# Substitutions in a minibinder against a Paenibacillaceae DUF4253 domain-containing protein

Target, the DUF4253 domain-containing protein from Paenibacillaceae: MKLEQVHSLTKLDALRHIVSAYLAYVDLPPEVKRMDDKSFEEVYAAYARVWEGNELLDEKQTSSSYAYPEINADWIEARMEDGALLLPMKADERYHAPLIVPMDGYNECPQPLYQAALFKHWQDEFEMMPLAVTQNTWVVRAGRLPATDNEALQLAKEHFMFCQYVLDSFDSVGQYASYLKCNEIWYFWWD

Starting design, a 64-residue minibinder: LEELIKYFGLKVEDPEKVKYVDPDELSVEEIVDLQEEAEREGRHLLIVPIRYLERILKRLRERR

Modelled complex:
């Protein structure tokens, strides 16, 4: 049932739903919050209204030496002191992960349906594979990095709408785009 | 633990291939080896802490 709904969603459909839910609690005109026919650029522009005037919106790609740790001993030890399960999935079904292990984050965490829809499109576009999940974190690896500045910026904006906290270690969405061109780990977390 | 393996094993439709990692024996090398073995079988392993799976199961039992 939900899997069939995932397959019917475009990436833009999922982003419209994610941003619509996010803006539901923001004091903006209703017409700004309506997503139905918005293009990607219009959806992002509506989302960006929340950060108007903030340096995070700067799209200039500047280098960063920051890298999230891969799943390593320290990461595992900090989060899995009671042990872990390794859940097997078929390679072409990895995008099911948010439906199997639903994350119950706060209001800004997207519903599992839209997480899975984005994971499906990111699997198709970047060979994305989820590595680990906790109650508030997805650790993901891309099999293909963005090839151009434009592709990287587009992906960075998708990540920012999906999980605003990806920018917590960066100065801006543009700096995050530069990170994505050089680093295969996508680290989504919600507070 | 057996409840978690049964429940989540059925959700991935492969309960026999769910692997448990003991907290006293957590090793990055062992996990990497298991991932490589799974990849040779056309599978992928998602790593999930036991504590979180227990919270999911508890929440599902309280939803009525």
């Amino acid at each position: 049932m939900k899997l069939e709904q995932v397959h019917s969603l475009t990436k833009l459909d999922a982003l419209r739903h994610i941003v619509s839910a996010y803006l539901a609690y923001v004091d903006l005109p209703p017409e700004v919050k309506r997503m139905d026919d918005k293009s990607f650029e219009e959806v992002y522009a509506a989302y960006a209204r929340v950060w108007e005037g903030n340096e995070l919106l700067d799209e200039k790609q500047t280098s960063s030496s920051y890298a999230y740790p891969e799943i390593n001993a320290d990461w595992i030890e900090a989060r899995m002191e009671d042990g872990a399960l390794l859940l097997p999935m078929k390679a072409d079904e990895r995008y099911h992960a948010p439906l199997i292990v639903p994350m119950d984050g706060y209001n800004e965490c997207p519903q599992p349906l839209y997480q899975a829809a984005l994971f499906k499109h990111w699997q198709d576009e970047f060979e994305m594979m989820p590595l680990a999940v906790t109650q508030n974190t997805w650790v993901v690896r891309a099999g293909r990095l963005p090839a151009t500045d434009n592709e990287a910026l587009q992906l960075a904006k998708e990540h920012f709408m999906f999980c605003q906290y990806v920018l917590d270690s960066f100065d801006s969405v543009g700096q995050y785009a530069s990170y994505l061109k050089c680093n295969e780990i996508w680290y989504f977390w919600w507070d | 633990l057996e409840e978690l393996i049964k429940y989540f094993g059925l959700k991935v439709e492969d309960p026999e291939k769910v692997k448990y990692v003991d907290p006293d024996e957590l090793s990055v090398e062992e996990i990497v080896d298991l991932q490589e073995e799974a990849e040779r079988e056309g599978r992928h392993l998602l790593i999930v802490p036991i504590r979180y799976l227990e919270r999911i199961l508890k929440r599902l039992r309280e939803r009525r």

All structures and binding effects described here are computed rather than measured.

## I50A/Y52L

Predicted effect on affinity, I50A/Y52L: strongly detrimental relative to the starting sequence, which remains the working design. In the binder's third helix, I50 packs against target D82, G83, A84 and L85, whereas alanine reaches only G83, keeping the backbone hydrogen bond to it. Binder L52 touches target T134 and Q135 as tyrosine does. Reduced packing may explain the loss, but neither substitution is isolated.

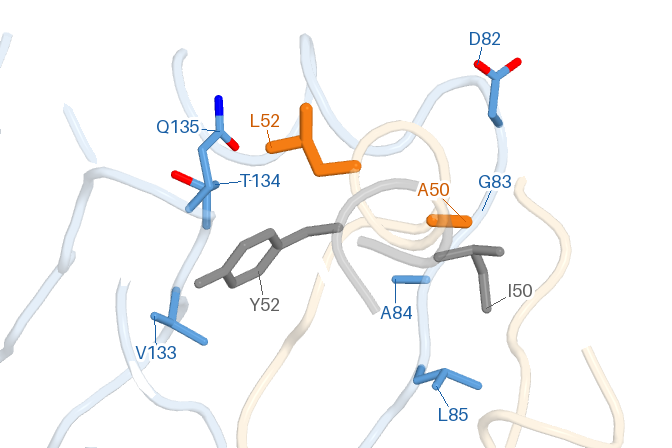
I50A/Y52L beside target D82–L85 and V133–Q135, with old side chains in gray, new ones in orange and target residues in blue. Only one of the repeated predictions is pictured each time, with dashes for its possible hydrogen bonds; the text follows the consensus of the predictions, so the two can differ.

## L34E/R43Y

For the L34E/R43Y candidate, the modelled result is a gain in binding over the working design. In the binder's second helix, E34 rests against target L86, which leucine only grazes. In the following loop, Y43 packs against target P88, where arginine makes marginal contact. An aromatic ring suits a proline surface, although either substitution could be responsible. Both are carried forward.

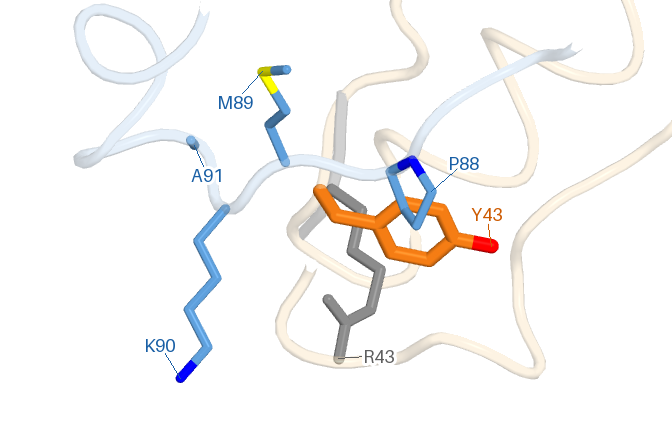
R43Y near target P88, M89, K90 and A91.

## I50V

With I50V introduced, predicted affinity holds about steady. Valine gives up target L85 but retains D82, G83 and A84, including the backbone hydrogen bond to G83. A smaller branched side chain appears sufficient here. The working design keeps I50.

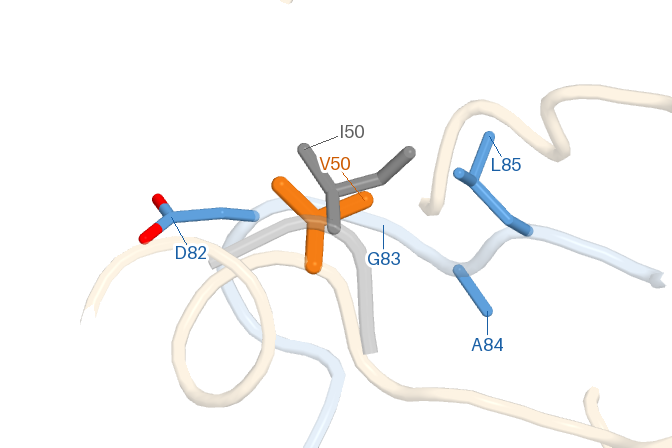
I50V beside target D82–L85.

## P49M

Expected effect on affinity, P49M: strongly detrimental. P49 ends the binder's second strand, against target M80 and T134. Methionine adds contacts with target R79, A132 and V133 and a backbone hydrogen bond to V133, but the binder shifts on the target. Proline's compact, rigid ring may matter more than additional contacts, and it is retained.

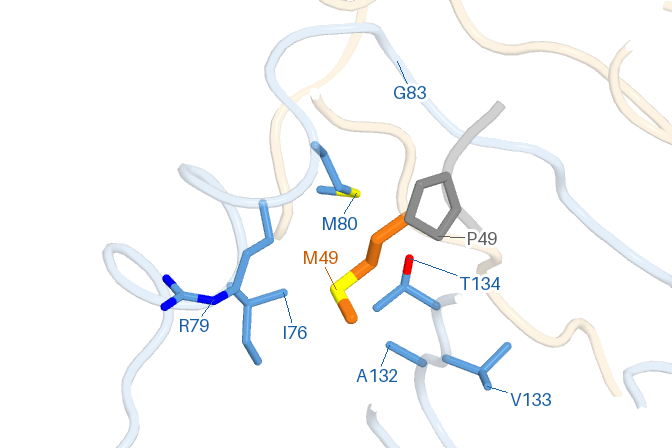
P49M among target R79, M80 and A132–T134.

## I31K

The I31K candidate shows a loss in computed binding relative to the working design and is set aside. In the binder's second helix, lysine lies against target I76, which isoleucine hardly reaches. Meanwhile, binder Y52 and R59 lose hydrogen bonds to the backbone of target M103 and P102, respectively. Placing a charge beside a hydrophobic side chain may also be costly.

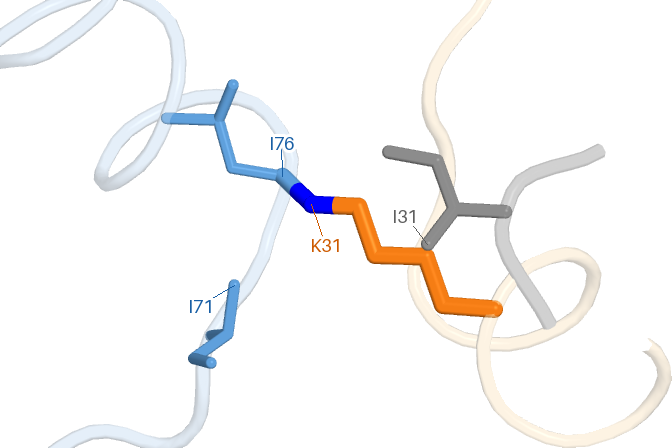
I31K near target I71 and I76.

## K19I/I50A

With K19I/I50A introduced, predicted affinity falls. K19, in the binder's first strand, packs against target L86 and shares a backbone hydrogen bond with it; isoleucine makes no persistent target contact. Binder A50 keeps target G83 and A84 but loses D82 and L85. Either disturbed strand pairing or reduced packing could account for the decline, and neither substitution is kept.

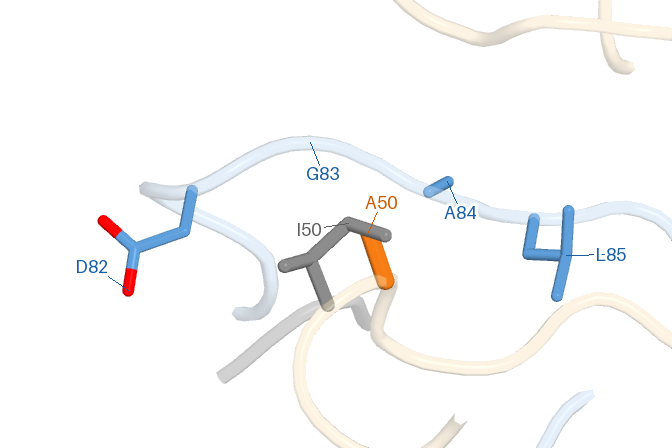
I50A beside target D82–L85.

## F8K/V48I

Predicted effect on affinity, F8K/V48I: strongly detrimental. F8, in the binder's first helix, lightly touches target L87 and I100, while lysine finds no lasting partner. In the second strand, I48 preserves valine's backbone hydrogen bond to target L85 and its contacts with L87 and V133, but loses V101. This hydrophobic patch may disfavor a nearby charge, extra bulk or both. The candidate is dropped.

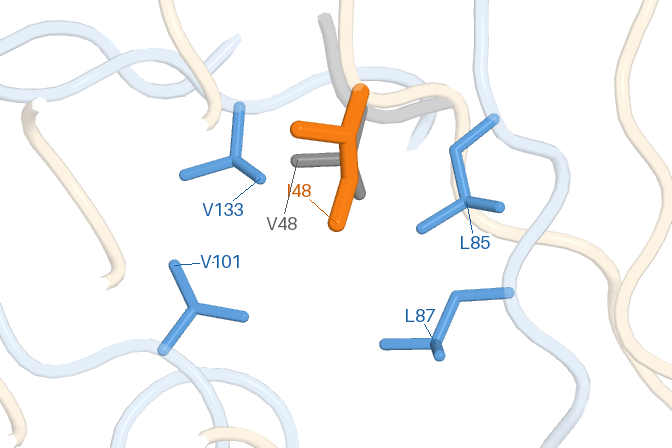
V48I among target L85, L87, V101 and V133.

## R55I

For R55I, modelled binding is roughly at parity with the working design. R55, in the binder's third helix, only brushes target D104 and Q135, whereas isoleucine packs against Q135. The position seems peripheral enough to accept either a charged or a hydrophobic side chain. Arginine stays.

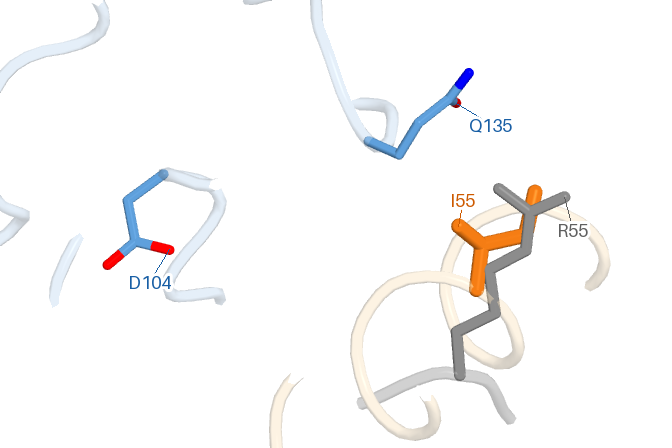
R55I near target D104 and Q135.

## Y20M/P49L

With Y20M/P49L introduced, predicted affinity falls sharply, and the pair is discarded. In the binder's first strand, M20 contacts target L85 as tyrosine does. Binder L49 keeps target M80 and T134, reaches W75 and I76, and forms a backbone hydrogen bond with V133. The resemblance to P49M suggests that removing proline is costly, though a contribution from Y20M cannot be excluded.

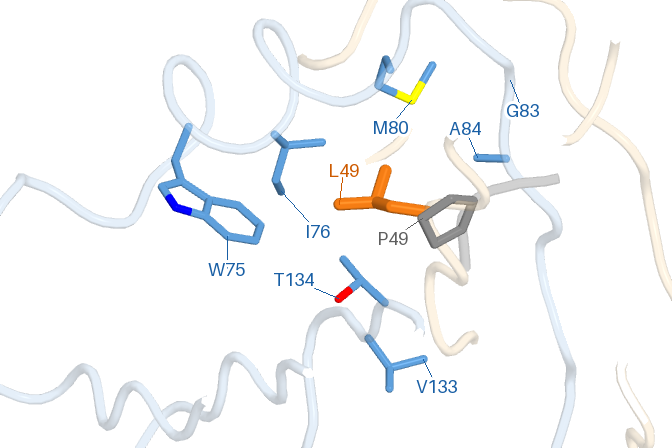
P49L among target W75, I76, M80, V133 and T134.

## L46S

Expected effect on affinity, L46S: detrimental. L46, in the binder's second strand, fills a largely hydrophobic site that includes target M89, P130, A132 and V133. Serine preserves the backbone hydrogen bond to target L87 and adds a hydrogen bond to the P130 backbone, but forfeits the packing. One polar contact apparently cannot replace a buried leucine, so L46 remains.

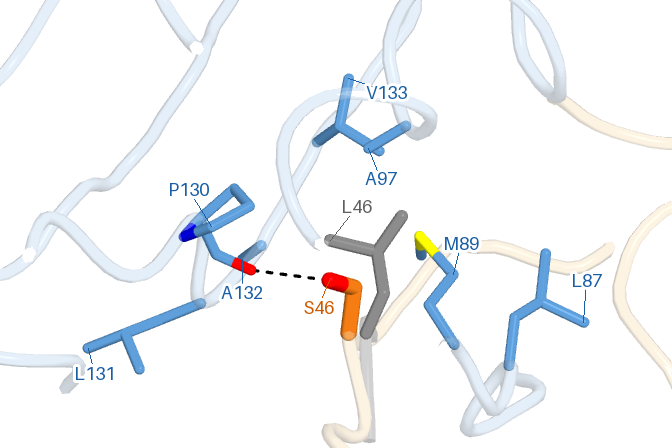
L46S near target L87, M89, A97 and P130–V133.

## L26I/R51L

The L26I/R51L candidate roughly matches the working design in computed binding and is not adopted. L26, in a binder loop, contacts target I76 and M80, while isoleucine has no stable target contact. In the third helix, L51 exchanges arginine's salt bridge with target D82 for packing against the same residue. Neither original interaction appears essential, unless the two effects offset each other.

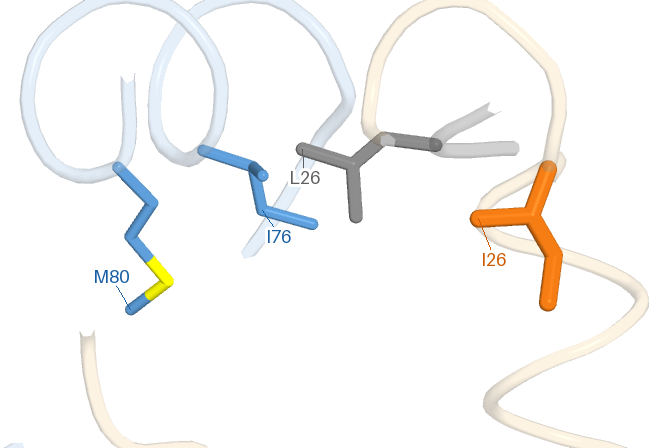
L26I near target I76 and M80.

## L45A

With L45A introduced, predicted affinity rises. In the binder's second strand, alanine keeps leucine's contact with target L86 and gives up P88. Elsewhere, binder F8, Y20 and I31 gain contacts with target L87, G83 and L131, respectively, and a like-charge approach between binder E13 and target E93 disappears. The smaller side chain may let the surrounding interface settle more favorably. L45A joins L34E/R43Y in the working design.

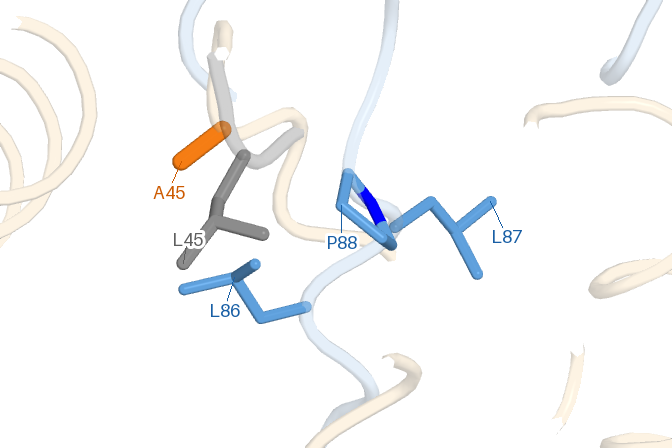
L45A beside target L86, L87 and P88.

## K19R/H44N

Predicted effect on affinity, K19R/H44N: strongly detrimental. Binder R19 reproduces lysine's packing and backbone hydrogen bond with target L86. At the start of the binder's second strand, N44 retains histidine's hydrogen bonds to the backbone of target M89 and P130 and its packing against M89 and R94, but loses M129. The local change is greater at position 44, although this pair cannot assign the cause. Both substitutions are dropped.

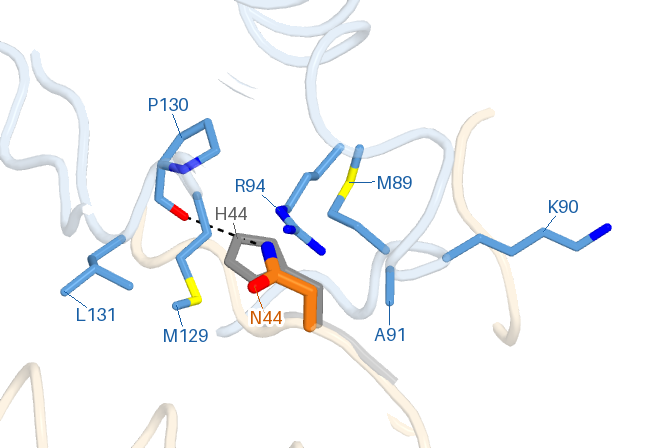
H44N among target M89, R94, M129 and P130.

## H44N

For H44N alone, the modelled result is a large loss in binding relative to the working design, so this substitution suffices for a decline like the preceding one. Asparagine again preserves both hydrogen bonds, but packs only against target R94, losing M89 and M129. The histidine ring probably supplies a surface that the smaller amide cannot, and H44 is retained.

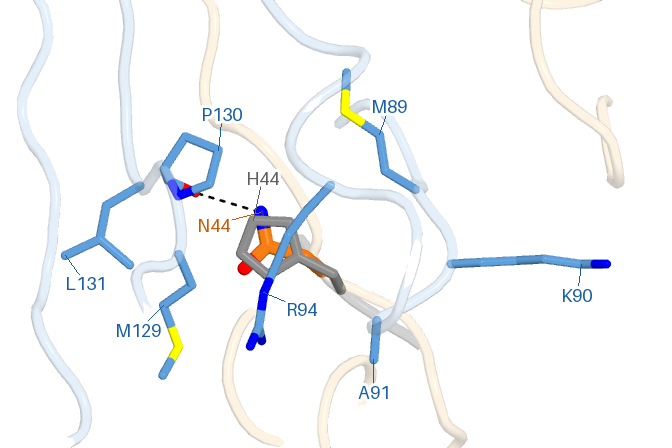
H44N alone, among target M89, R94, M129 and P130.

## P49Q

With P49Q introduced, predicted affinity drops steeply. Glutamine keeps target M80 and T134 and adds hydrogen bonds to the backbone of R79, V133 and Q135, so lost local contacts do not explain the result. Methionine, leucine and glutamine all appear in much poorer candidates, which suggests that proline's shape or backbone restraint matters at this strand-to-helix junction. P49 stays.

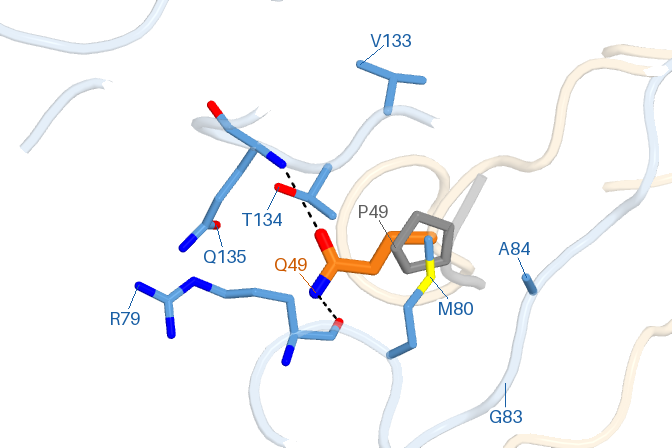
P49Q among target R79, M80 and V133–Q135.

## L46V/Y52F

Expected effect on affinity, L46V/Y52F: detrimental. Binder V46 still touches target M89, P130 and A132, but no longer reaches A97 or V133. Binder F52 gains packing against target V101, M103 and V133 while losing tyrosine's hydrogen bonds to the P102 and M103 backbone. An underfilled site would agree with L46S, but the missing hydroxyl may also contribute. Neither substitution is carried forward.

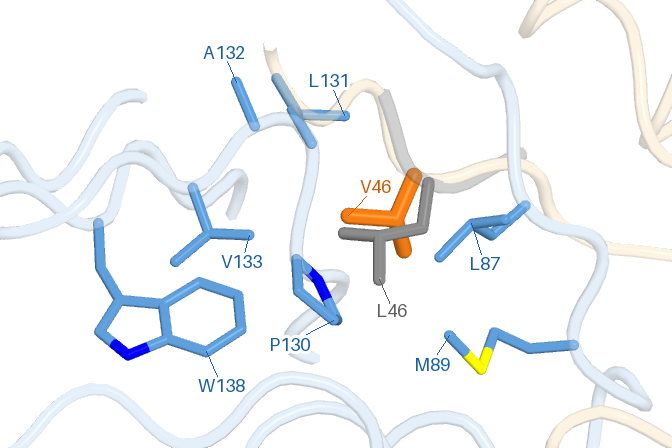
L46V near target L87, M89 and P130–V133.

## A45E

The A45E candidate loses predicted binding relative to the working design, which keeps A45. Glutamate contacts target L86 as alanine does, but binder V21, L26 and I31 lose their contacts with target A84, M80 and L131, respectively. Since alanine outperforms both leucine and glutamate, limited space is a plausible explanation, and charge beside target L86 may add a penalty.

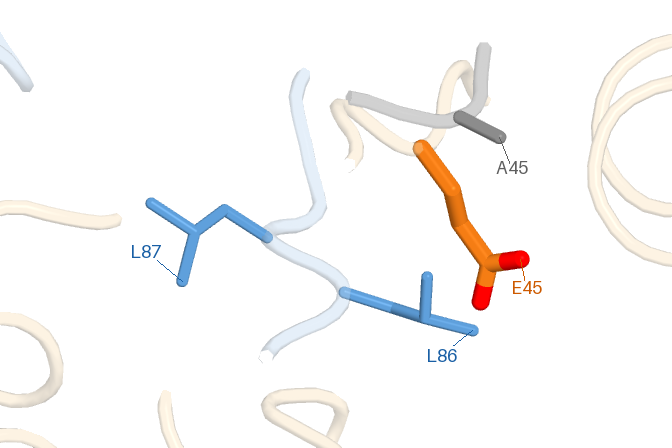
A45E beside target L86 and L87.

## Final design and target preferences

The best design overall carries L34E/R43Y/L45A. It has a confidently modelled interface and is predicted to bind far better than the starting design.

Final sequence: LEELIKYFGLKVEDPEKVKYVDPDELSVEEIVDEQEEAEREGYHALIVPIRYLERILKRLRERR

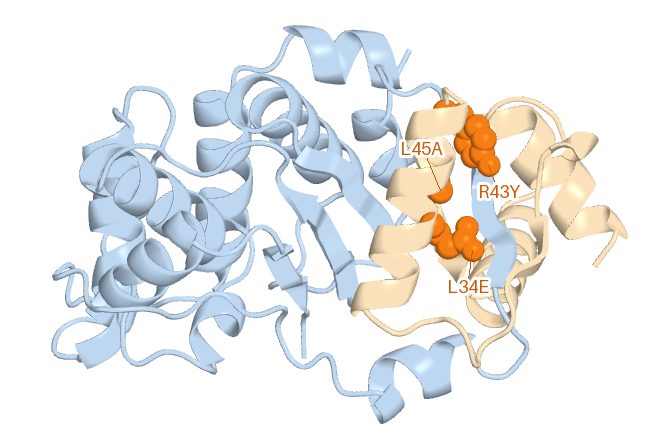
The final complex, with the target in pale blue, the binder in pale orange and the side chains that differ from the start as orange spheres.

The predictions favor an interface built on backbone pairing. Binder K19 and V21 bond to target L86 and A84, while binder H44 and L46–V48 bond to target M89, L87, L85, L131 and V133.

Along the binder's second strand, they favor histidine at 44 against target M89, R94 and M129, a small residue at 45 beside target L86, and a full-length leucine at 46 in the hydrophobic site around target A97 and V133. Proline is preferred at 49, against target M80 and T134, and either isoleucine or valine suits 50. Binder E34 and Y43 are favored as a pair, against target L86 and P88. Evidence for retaining binder F8, K19, V48 and Y52 comes only from paired substitutions, while positions 26, 51 and 55 appear more tolerant.

The predictions disfavor lysine at binder position 31, asparagine at 44, bulk or negative charge at 45, shortening of L46 and replacement of P49, even when the new residue adds contacts or hydrogen bonds.